Mutations in a minibinder designed against alkaline shock protein 23

Target, alkaline shock protein 23 from Bacillales (possibly a single domain): MAEKKMKKGSGLKYAPEVIETIAGIAASEIEGIVGMSGGMVEDFAERLGRKNFAKGVSVEVGEKEVAVDLKVIVEYGRNVPELYKKVVMNVEQAIQNMTGLSVVEVNMYVEGVMIPEPAPRENLPKERQIR

Starting binder, 94 residues: SPNKFPISQKTADKAIDPIAAYLQGDPKRPKIYRISLLRVLFNIMDLKEKGNISIPKEKLEILKKAFLFVDEYSKDEEVKELARKNLEKLAAIQ

Predicted starting complex, target first:
Amino acid sequence: MAEKKMKKGSGLKYAPEVIETIAGIAASEIEGIVGMSGGMVEDFAERLGRKNFAKGVSVEVGEKEVAVDLKVIVEYGRNVPELYKKVVMNVEQAIQNMTGLSVVEVNMYVEGVMIPEPAPRENLPKERQIR
Amino acid sequence: SPNKFPISQKTADKAIDPIAAYLQGDPKRPKIYRISLLRVLFNIMDLKEKGNISIPKEKLEILKKAFLFVDEYSKDEEVKELARKNLEKLAAIQ
Repeated sequence: MAEKKMKKGSGLKYAPEVIETIAGIAASEIEGIVGMSGGMVEDFAERLGRKNFAKGVSVEVGEKEVAVDLKVIVEYGRNVPELYKKVVMNVEQAIQNMTGLSVVEVNMYVEGVMIPEPAPRENLPKERQIR
Repeated sequence: SPNKFPISQKTADKAIDPIAAYLQGDPKRPKIYRISLLRVLFNIMDLKEKGNISIPKEKLEILKKAFLFVDEYSKDEEVKELARKNLEKLAAIQ
């Protein structure tokens, strides 16, 4: 009885923002995830000269478990269910390996779709063709 | 087959530089963030020791610099002790 309560009070080891950063890095490296969705600027001082890897990520962190919500922008034409599986696996592995916490839930919300940049280079004159 | 796979090399590669830079920033930053990040870096070095990832010598030097900075400038004994544990781990994986 007392040992469980004492362990609960002294067991917090990771700030939620650190977990969000790990999750954001892991999610953003999956091919087909163009970026994380969120406001442009949430904290003026935090964004100066630094990347915000926690953008679009929120977590609930307990002593042993983590629940993760991800807001992402995906590339047009991607199979979203397959992207989800890859994202979940990489996020779970990153958090477990870097913190030892078990991920019990990952929710991925597709907030936008990015269409690939057109190829305007065909209209750019080449130097050897310019007369 | 099992669903457990080691962390990708890419995730570790992307994490080291920003975390090391954060640790060398404003020493008034919250204790819990410094403790959390030092623990993350310890676990990353443990992955290298187990053979799950590689860490280039250049990044090992970046880590060393960050841990020495924390040990020198932190006024919190728990943070300093964790920085020293990270220095010991770093020495062990070279």

The modelled site comprised helical target residues, including V18, I22, I25, E29 and M98, and loop residues such as Y14, A15 and F53. Binder helix 1 lay along target I25 and E29, while helix 2 ran from target A15 to M98. All structures and binding effects were computed, not measured, and may be mistaken. Each mutant was made from and compared with the reference, the best binder so far, initially the starting design.

(1) S36I+V40M altered helix 2. S36 had touched target Y14 and V18 and hydrogen-bonded to the backbone of target A15, while V40 lay against target Y14 and I22. Predicted binding was much weaker, with no reliable placement of the binder. Loss of the serine hydroxyl or crowding by either larger side chain could have been responsible.

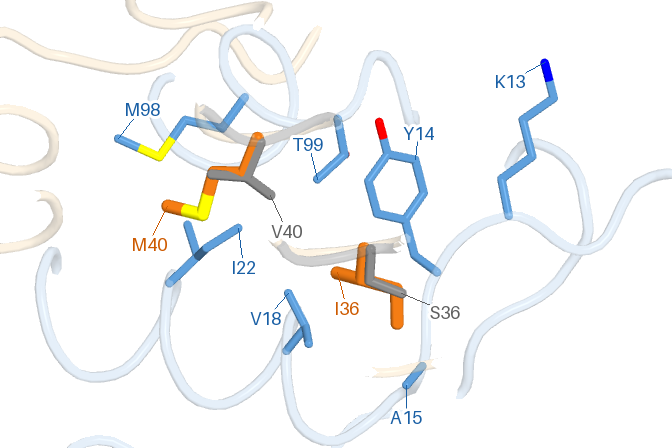
S36I+V40M is overlaid on the reference pose near target Y14, A15, V18 and I22, with old side chains gray, new ones orange and target residues blue. Each close-up shows one of several predicted models, with close polar atoms joined by dashes; the discussion ignores those that don't recur across predictions.

(2) S8N changed a helix 1 serine that only grazed target N90. The calculation strongly disfavored it and gave no dependable complex. So faint a contact did not explain the effect, although serine often stabilizes the start of a helix.

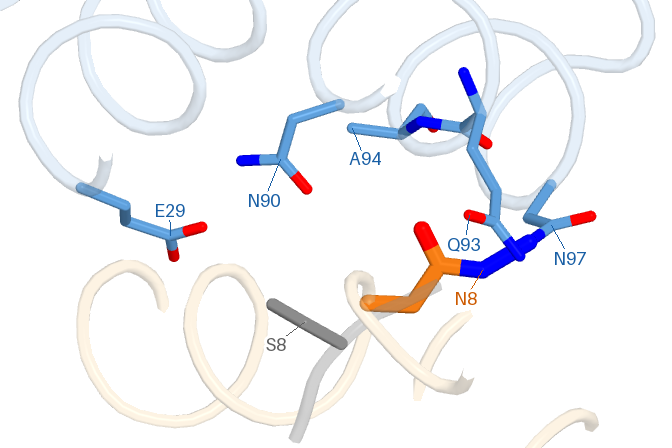
S8N is shown with target N90, Q93 and A94.

(3) L47Q replaced a helix 2 leucine resting on target N97. The mutant was far less likely to bind, by the model, and its position was uncertain. Glutamine may have been too polar to take over the leucine's packing.

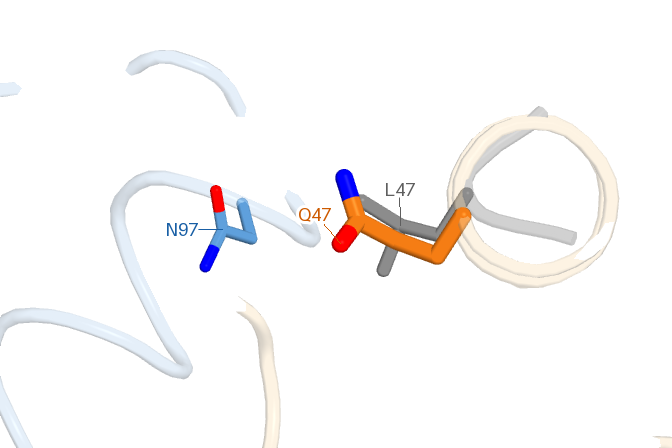
L47Q is shown with target N97.

(4) A12K+Y33F involved both helices. A12 had brushed target M98, and Y33 had contacted target A15 and E17, hydrogen-bonding to the latter. The pair was expected to hurt considerably. K12 now lay against target M98, and F33 against target E17 and V18, without the hydrogen bond. Elsewhere, binder T11 gained a hydrogen bond to target N90, Y22 reached target T21, and R29 formed a salt bridge with target E17. However, binder F5, T11 and K14 lost their packing on target Q93, M98 and I25, respectively. The binder seemed to have shifted unfavorably, through either mutation or both.

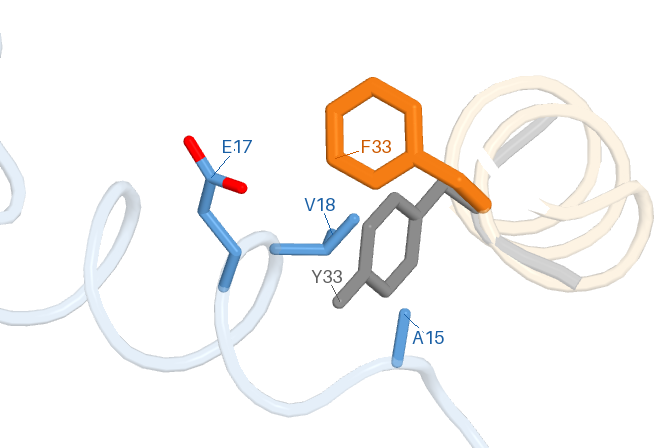
Y33F is shown near target A15, E17 and V18, with the old binder overlaid on the new pose.

(5) F5Q+A15L replaced a loop phenylalanine lying on target Q93 and a helix 1 alanine just reaching target I25. Predicted binding was far weaker, and no clear arrangement emerged. Leucine may have crowded the space beneath the helix, but its effect could not be separated from losing the ring.

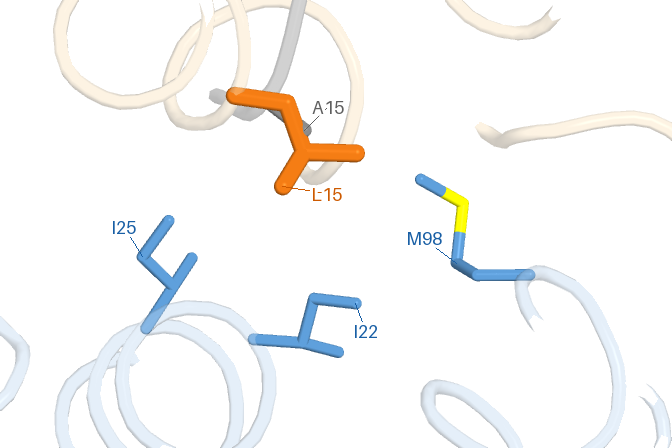
A15L is shown with target I22, I25 and M98.

(6) F5K exchanged the ring beside target Q93 for a flexible, charged chain. It was heavily disfavored by the calculation, which could not place the binder reliably. The reference may have depended on that packing at the edge of the site.

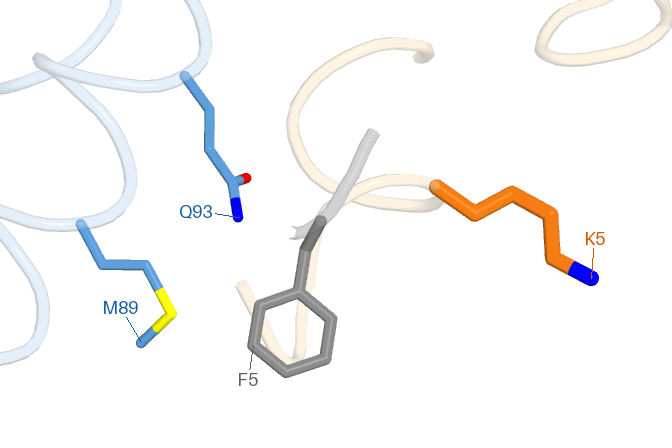
F5K is overlaid on the reference pose near target M89 and Q93.

(7) F5L+I32E changed the same phenylalanine and a helix 2 isoleucine that touched target A15. The mutations were expected to hurt greatly, and the binding mode was unresolved. Glutamate would suit a nonpolar contact poorly and might repel target E17, though F5L could also have contributed.

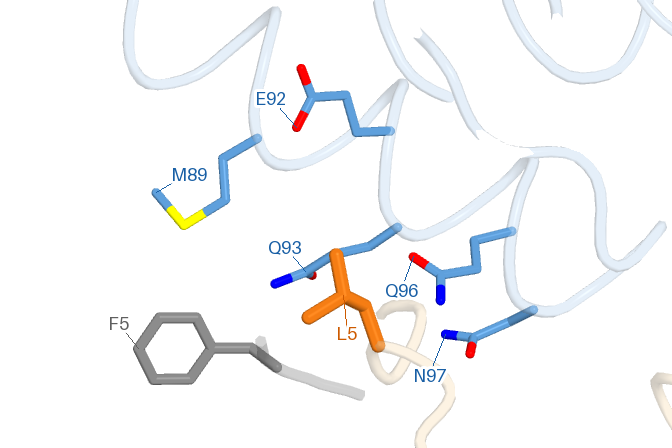
F5L is overlaid on the reference pose near target M89, Q93 and N97.

(8) K10L+Y33L put leucines in place of K10, which lay against target E29, and Y33, which met target A15 and E17. By the model, the mutant was much less likely to bind and had no trustworthy pose. Removing either a positive charge or a tyrosine from beside a target glutamate may have been costly.

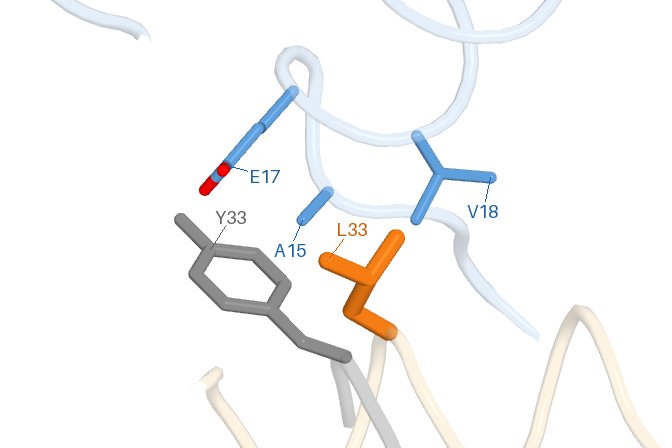
Y33L is shown with target A15, E17 and V18.

(9) F5K+V40A removed the ring at target Q93 and shortened the valine contacting target Y14 and I22. Predicted binding was much weaker, with the complex poorly defined. F5K alone had fared similarly, so the alanine's share was unclear.

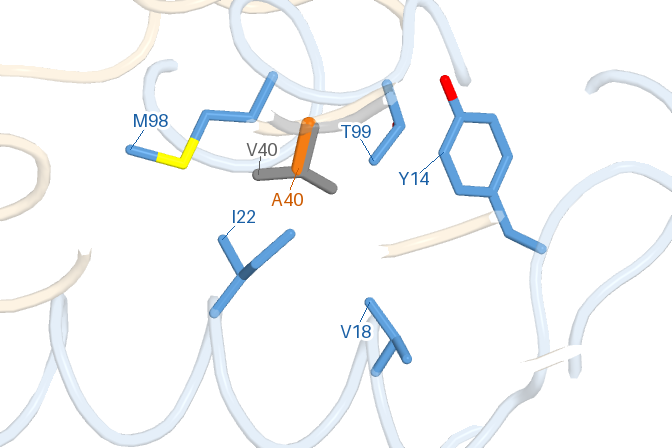
V40A is overlaid on the reference pose near target Y14, I22 and M98.

(10) V40A alone trimmed the side chain facing target Y14 and I22. The calculation strongly disfavored it and found no convincing placement. Alanine probably left a gap in this hydrophobic patch. Together with mutant 1, this suggested a close fit for valine, although methionine was never tested alone.

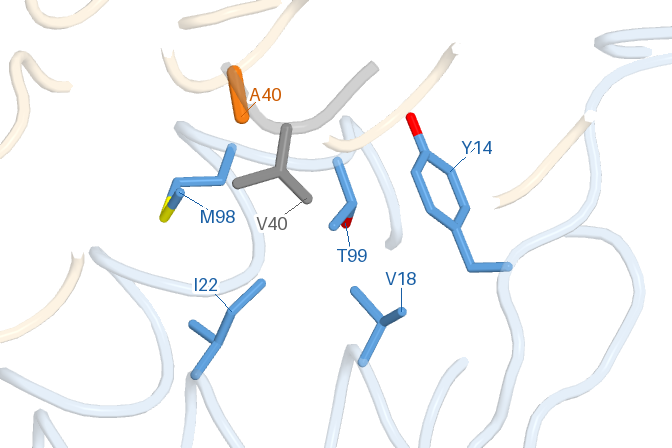
V40A is shown with target Y14, V18, I22 and M98.

(11) T11P replaced a helix 1 threonine that touched target I25, A26 and M98 and hydrogen-bonded to target E29 through both backbone and side chain. It was expected to hurt, though less than the preceding mutants. P11 lay against target A26, E29 and A94, with neither hydrogen bond. Proline lacks both an amide hydrogen and a hydroxyl, which likely explained the decline.

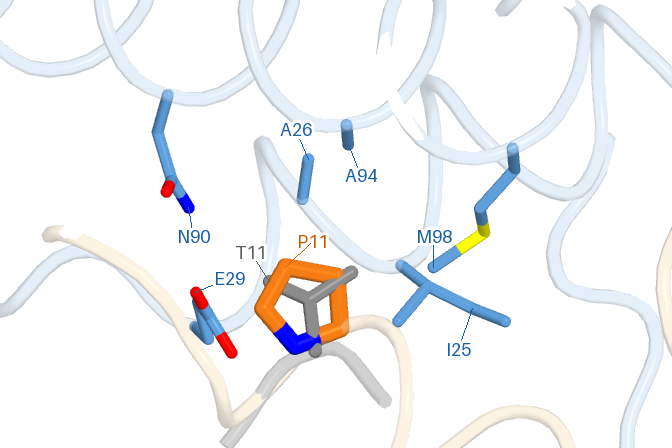
T11P is shown with target A26, E29, A94 and M98.

(12) I7Y+R39K changed a loop isoleucine skimming target Q93 and N97, and a helix 2 arginine that lay along target K13 and Y14 and hydrogen-bonded to the K13 backbone. Predicted binding was far weaker, and the orientation was uncertain. Lysine might have missed that backbone bond, or tyrosine might have been too bulky.

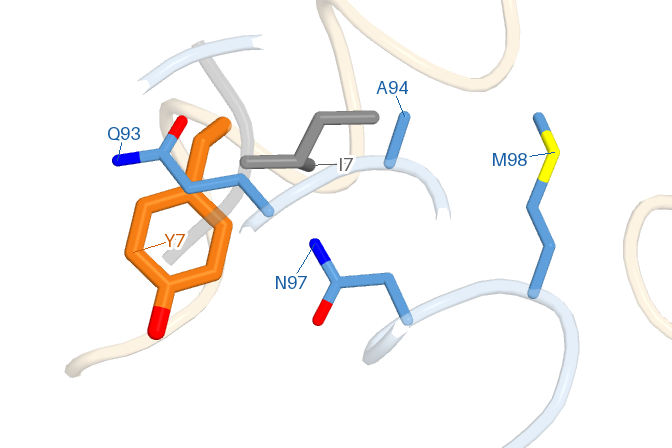
I7Y is shown with target Q93, A94, N97 and M98.

(13) T11N substituted asparagine for the threonine between target E29 and M98. The mutant was far less likely to bind, by the model, and lacked a credible pose. Like the proline result, this suggested that threonine suited the spot by combining a hydroxyl with a nonpolar methyl group.

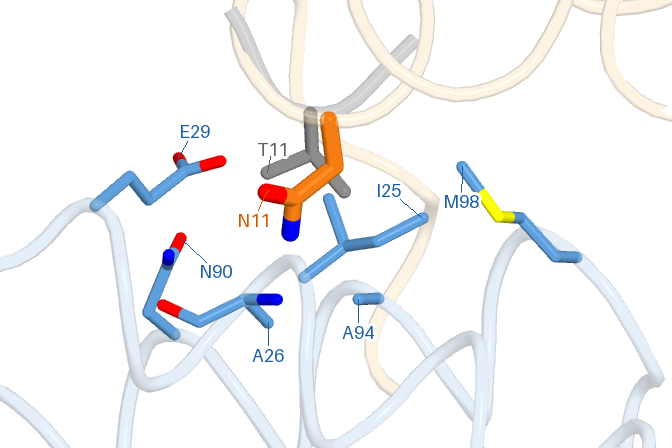
T11N is overlaid on the reference pose near target A26, E29 and M98.

(14) S8D+R29G changed the serine near target N90 and a loop arginine with no persistent target contact. The pair was sharply disfavored by the calculation, with no settled complex. Existing contacts offered little explanation. Aspartate might have repelled target E29, or glycine might have loosened the loop.

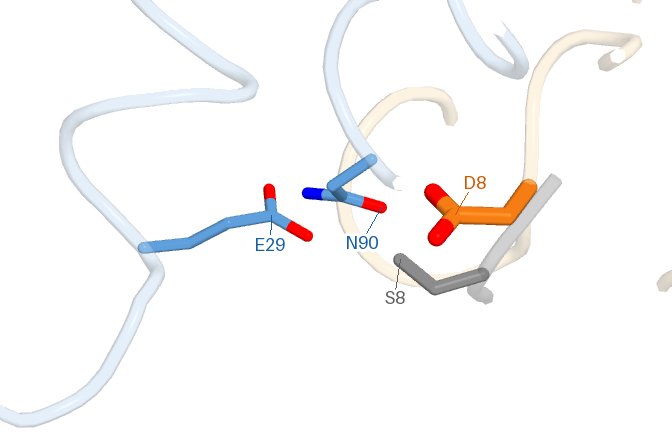
S8D is overlaid on the reference pose near target E29 and N90.

(15) F5K+K14R replaced the ring on target Q93 and a helix 1 lysine lying against target I25 and E29. Predicted binding was stronger, and this mutant became the reference. K5 made only marginal contact with target Q93. R14 kept the lysine's packing and added a salt bridge to target E29 and hydrogen bonds to target S28 and the I25 backbone. Since F5K alone had done poorly, the gain probably came from arginine, whose guanidinium group can engage several acceptors at once.

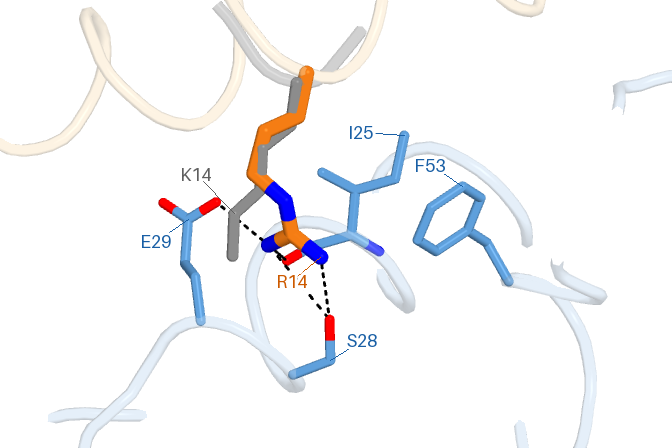
K14R is shown with target I25, S28, E29 and F53.

(16) G25A, added to F5K+K14R, changed a helix 1 glycine with no lasting target contact. It was expected to help and was carried into the reference. A25 also stayed clear of the target, but binder Y22 now touched target T21 and hydrogen-bonded to the target K51 backbone, and binder R29 formed a salt bridge with target E17. Alanine may have steadied the helix and adjoining loop, positioning these residues.

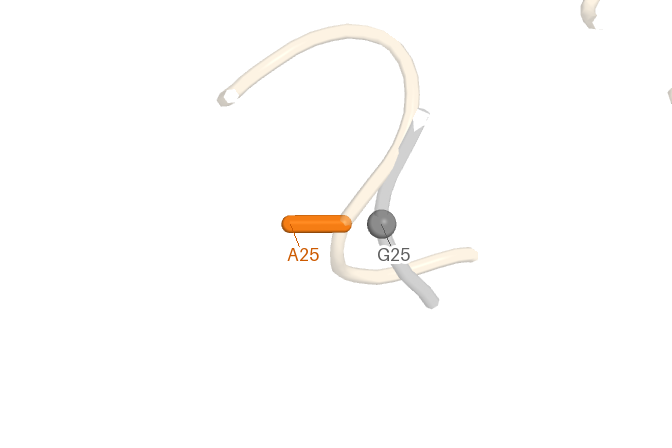
G25A is shown with the old binder overlaid on the new pose and no target residue near enough to draw.

(17) R14P replaced the arginine that engaged target I25, S28 and E29 and sat near the like charge of target K51. The mutant was much less likely to bind, by the model, and could not be placed with confidence. Proline could supply none of the side-chain bonds and probably distorted helix 1.

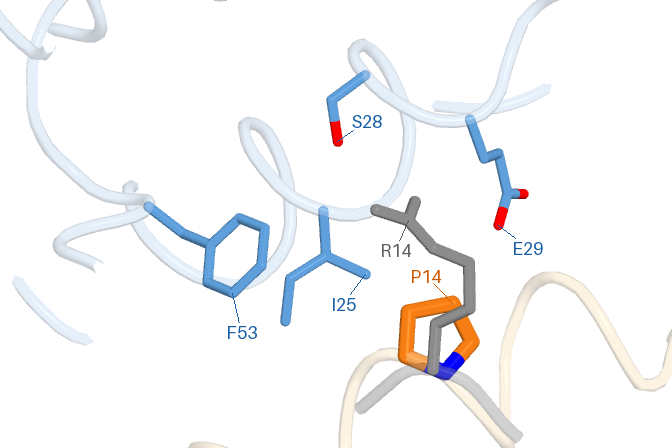
R14P is overlaid on the reference pose near target I25, S28 and E29.

(18) A15I+Y33R changed an alanine lightly touching target I25 and M98 and the tyrosine covering target A15, E17 and V18. The calculation strongly disfavored the pair and left the pose unresolved. Crowding by isoleucine or loss of aromatic packing were both plausible causes.

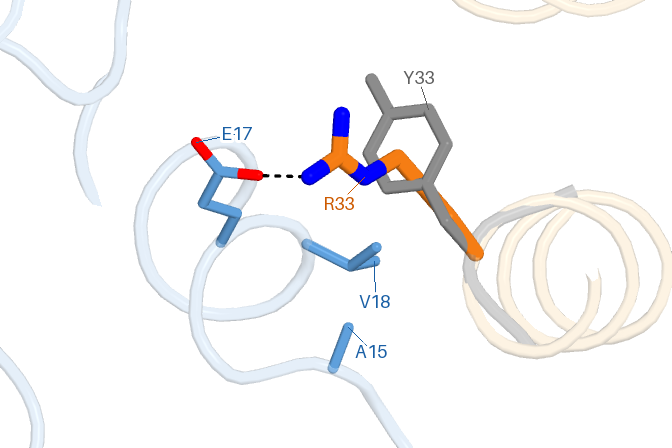
Y33R is shown with target A15, E17 and V18.

The best design was mutant 16, carrying F5K+K14R+G25A. Its predicted binding was much stronger than that of the starting binder, and its interface was modelled with confidence.

Final binder: SPNKKPISQKTADRAIDPIAAYLQADPKRPKIYRISLLRVLFNIMDLKEKGNISIPKEKLEILKKAFLFVDEYSKDEEVKELARKNLEKLAAIQ

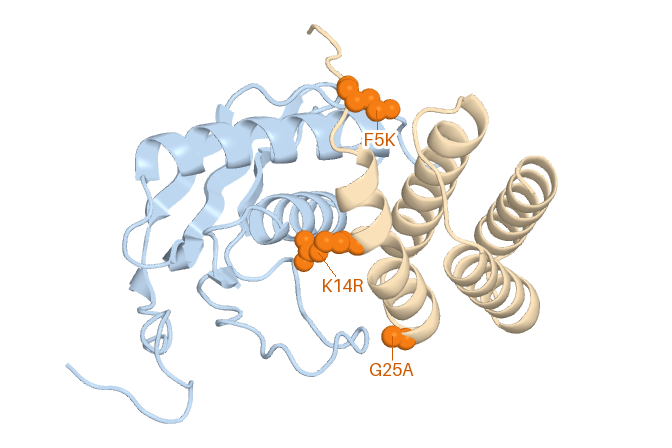
The final complex is shown with the target pale blue, the binder pale orange and the side chains that differ from the start as orange spheres.

The predictions favored a binder that surrounded target E29 with K10, a threonine at 11 and an arginine at 14. On helix 2, they favored nonpolar residues (I32, L37, V40, I44) against target A15, V18, I22 and M98, with valine preferred to alanine at 40. Binder S36, R39 and N43 added hydrogen bonds to the target backbone. Alanine at 25 appeared to help indirectly, alongside contacts from binder Y22 and R29.

The calculations argued against proline at 11 or 14, asparagine at 8 or 11, glutamine at 47, and lysine at 5 without the accompanying arginine at 14. They also favored keeping the binder's small A15 and its Y33, although those positions were only ever changed together with another.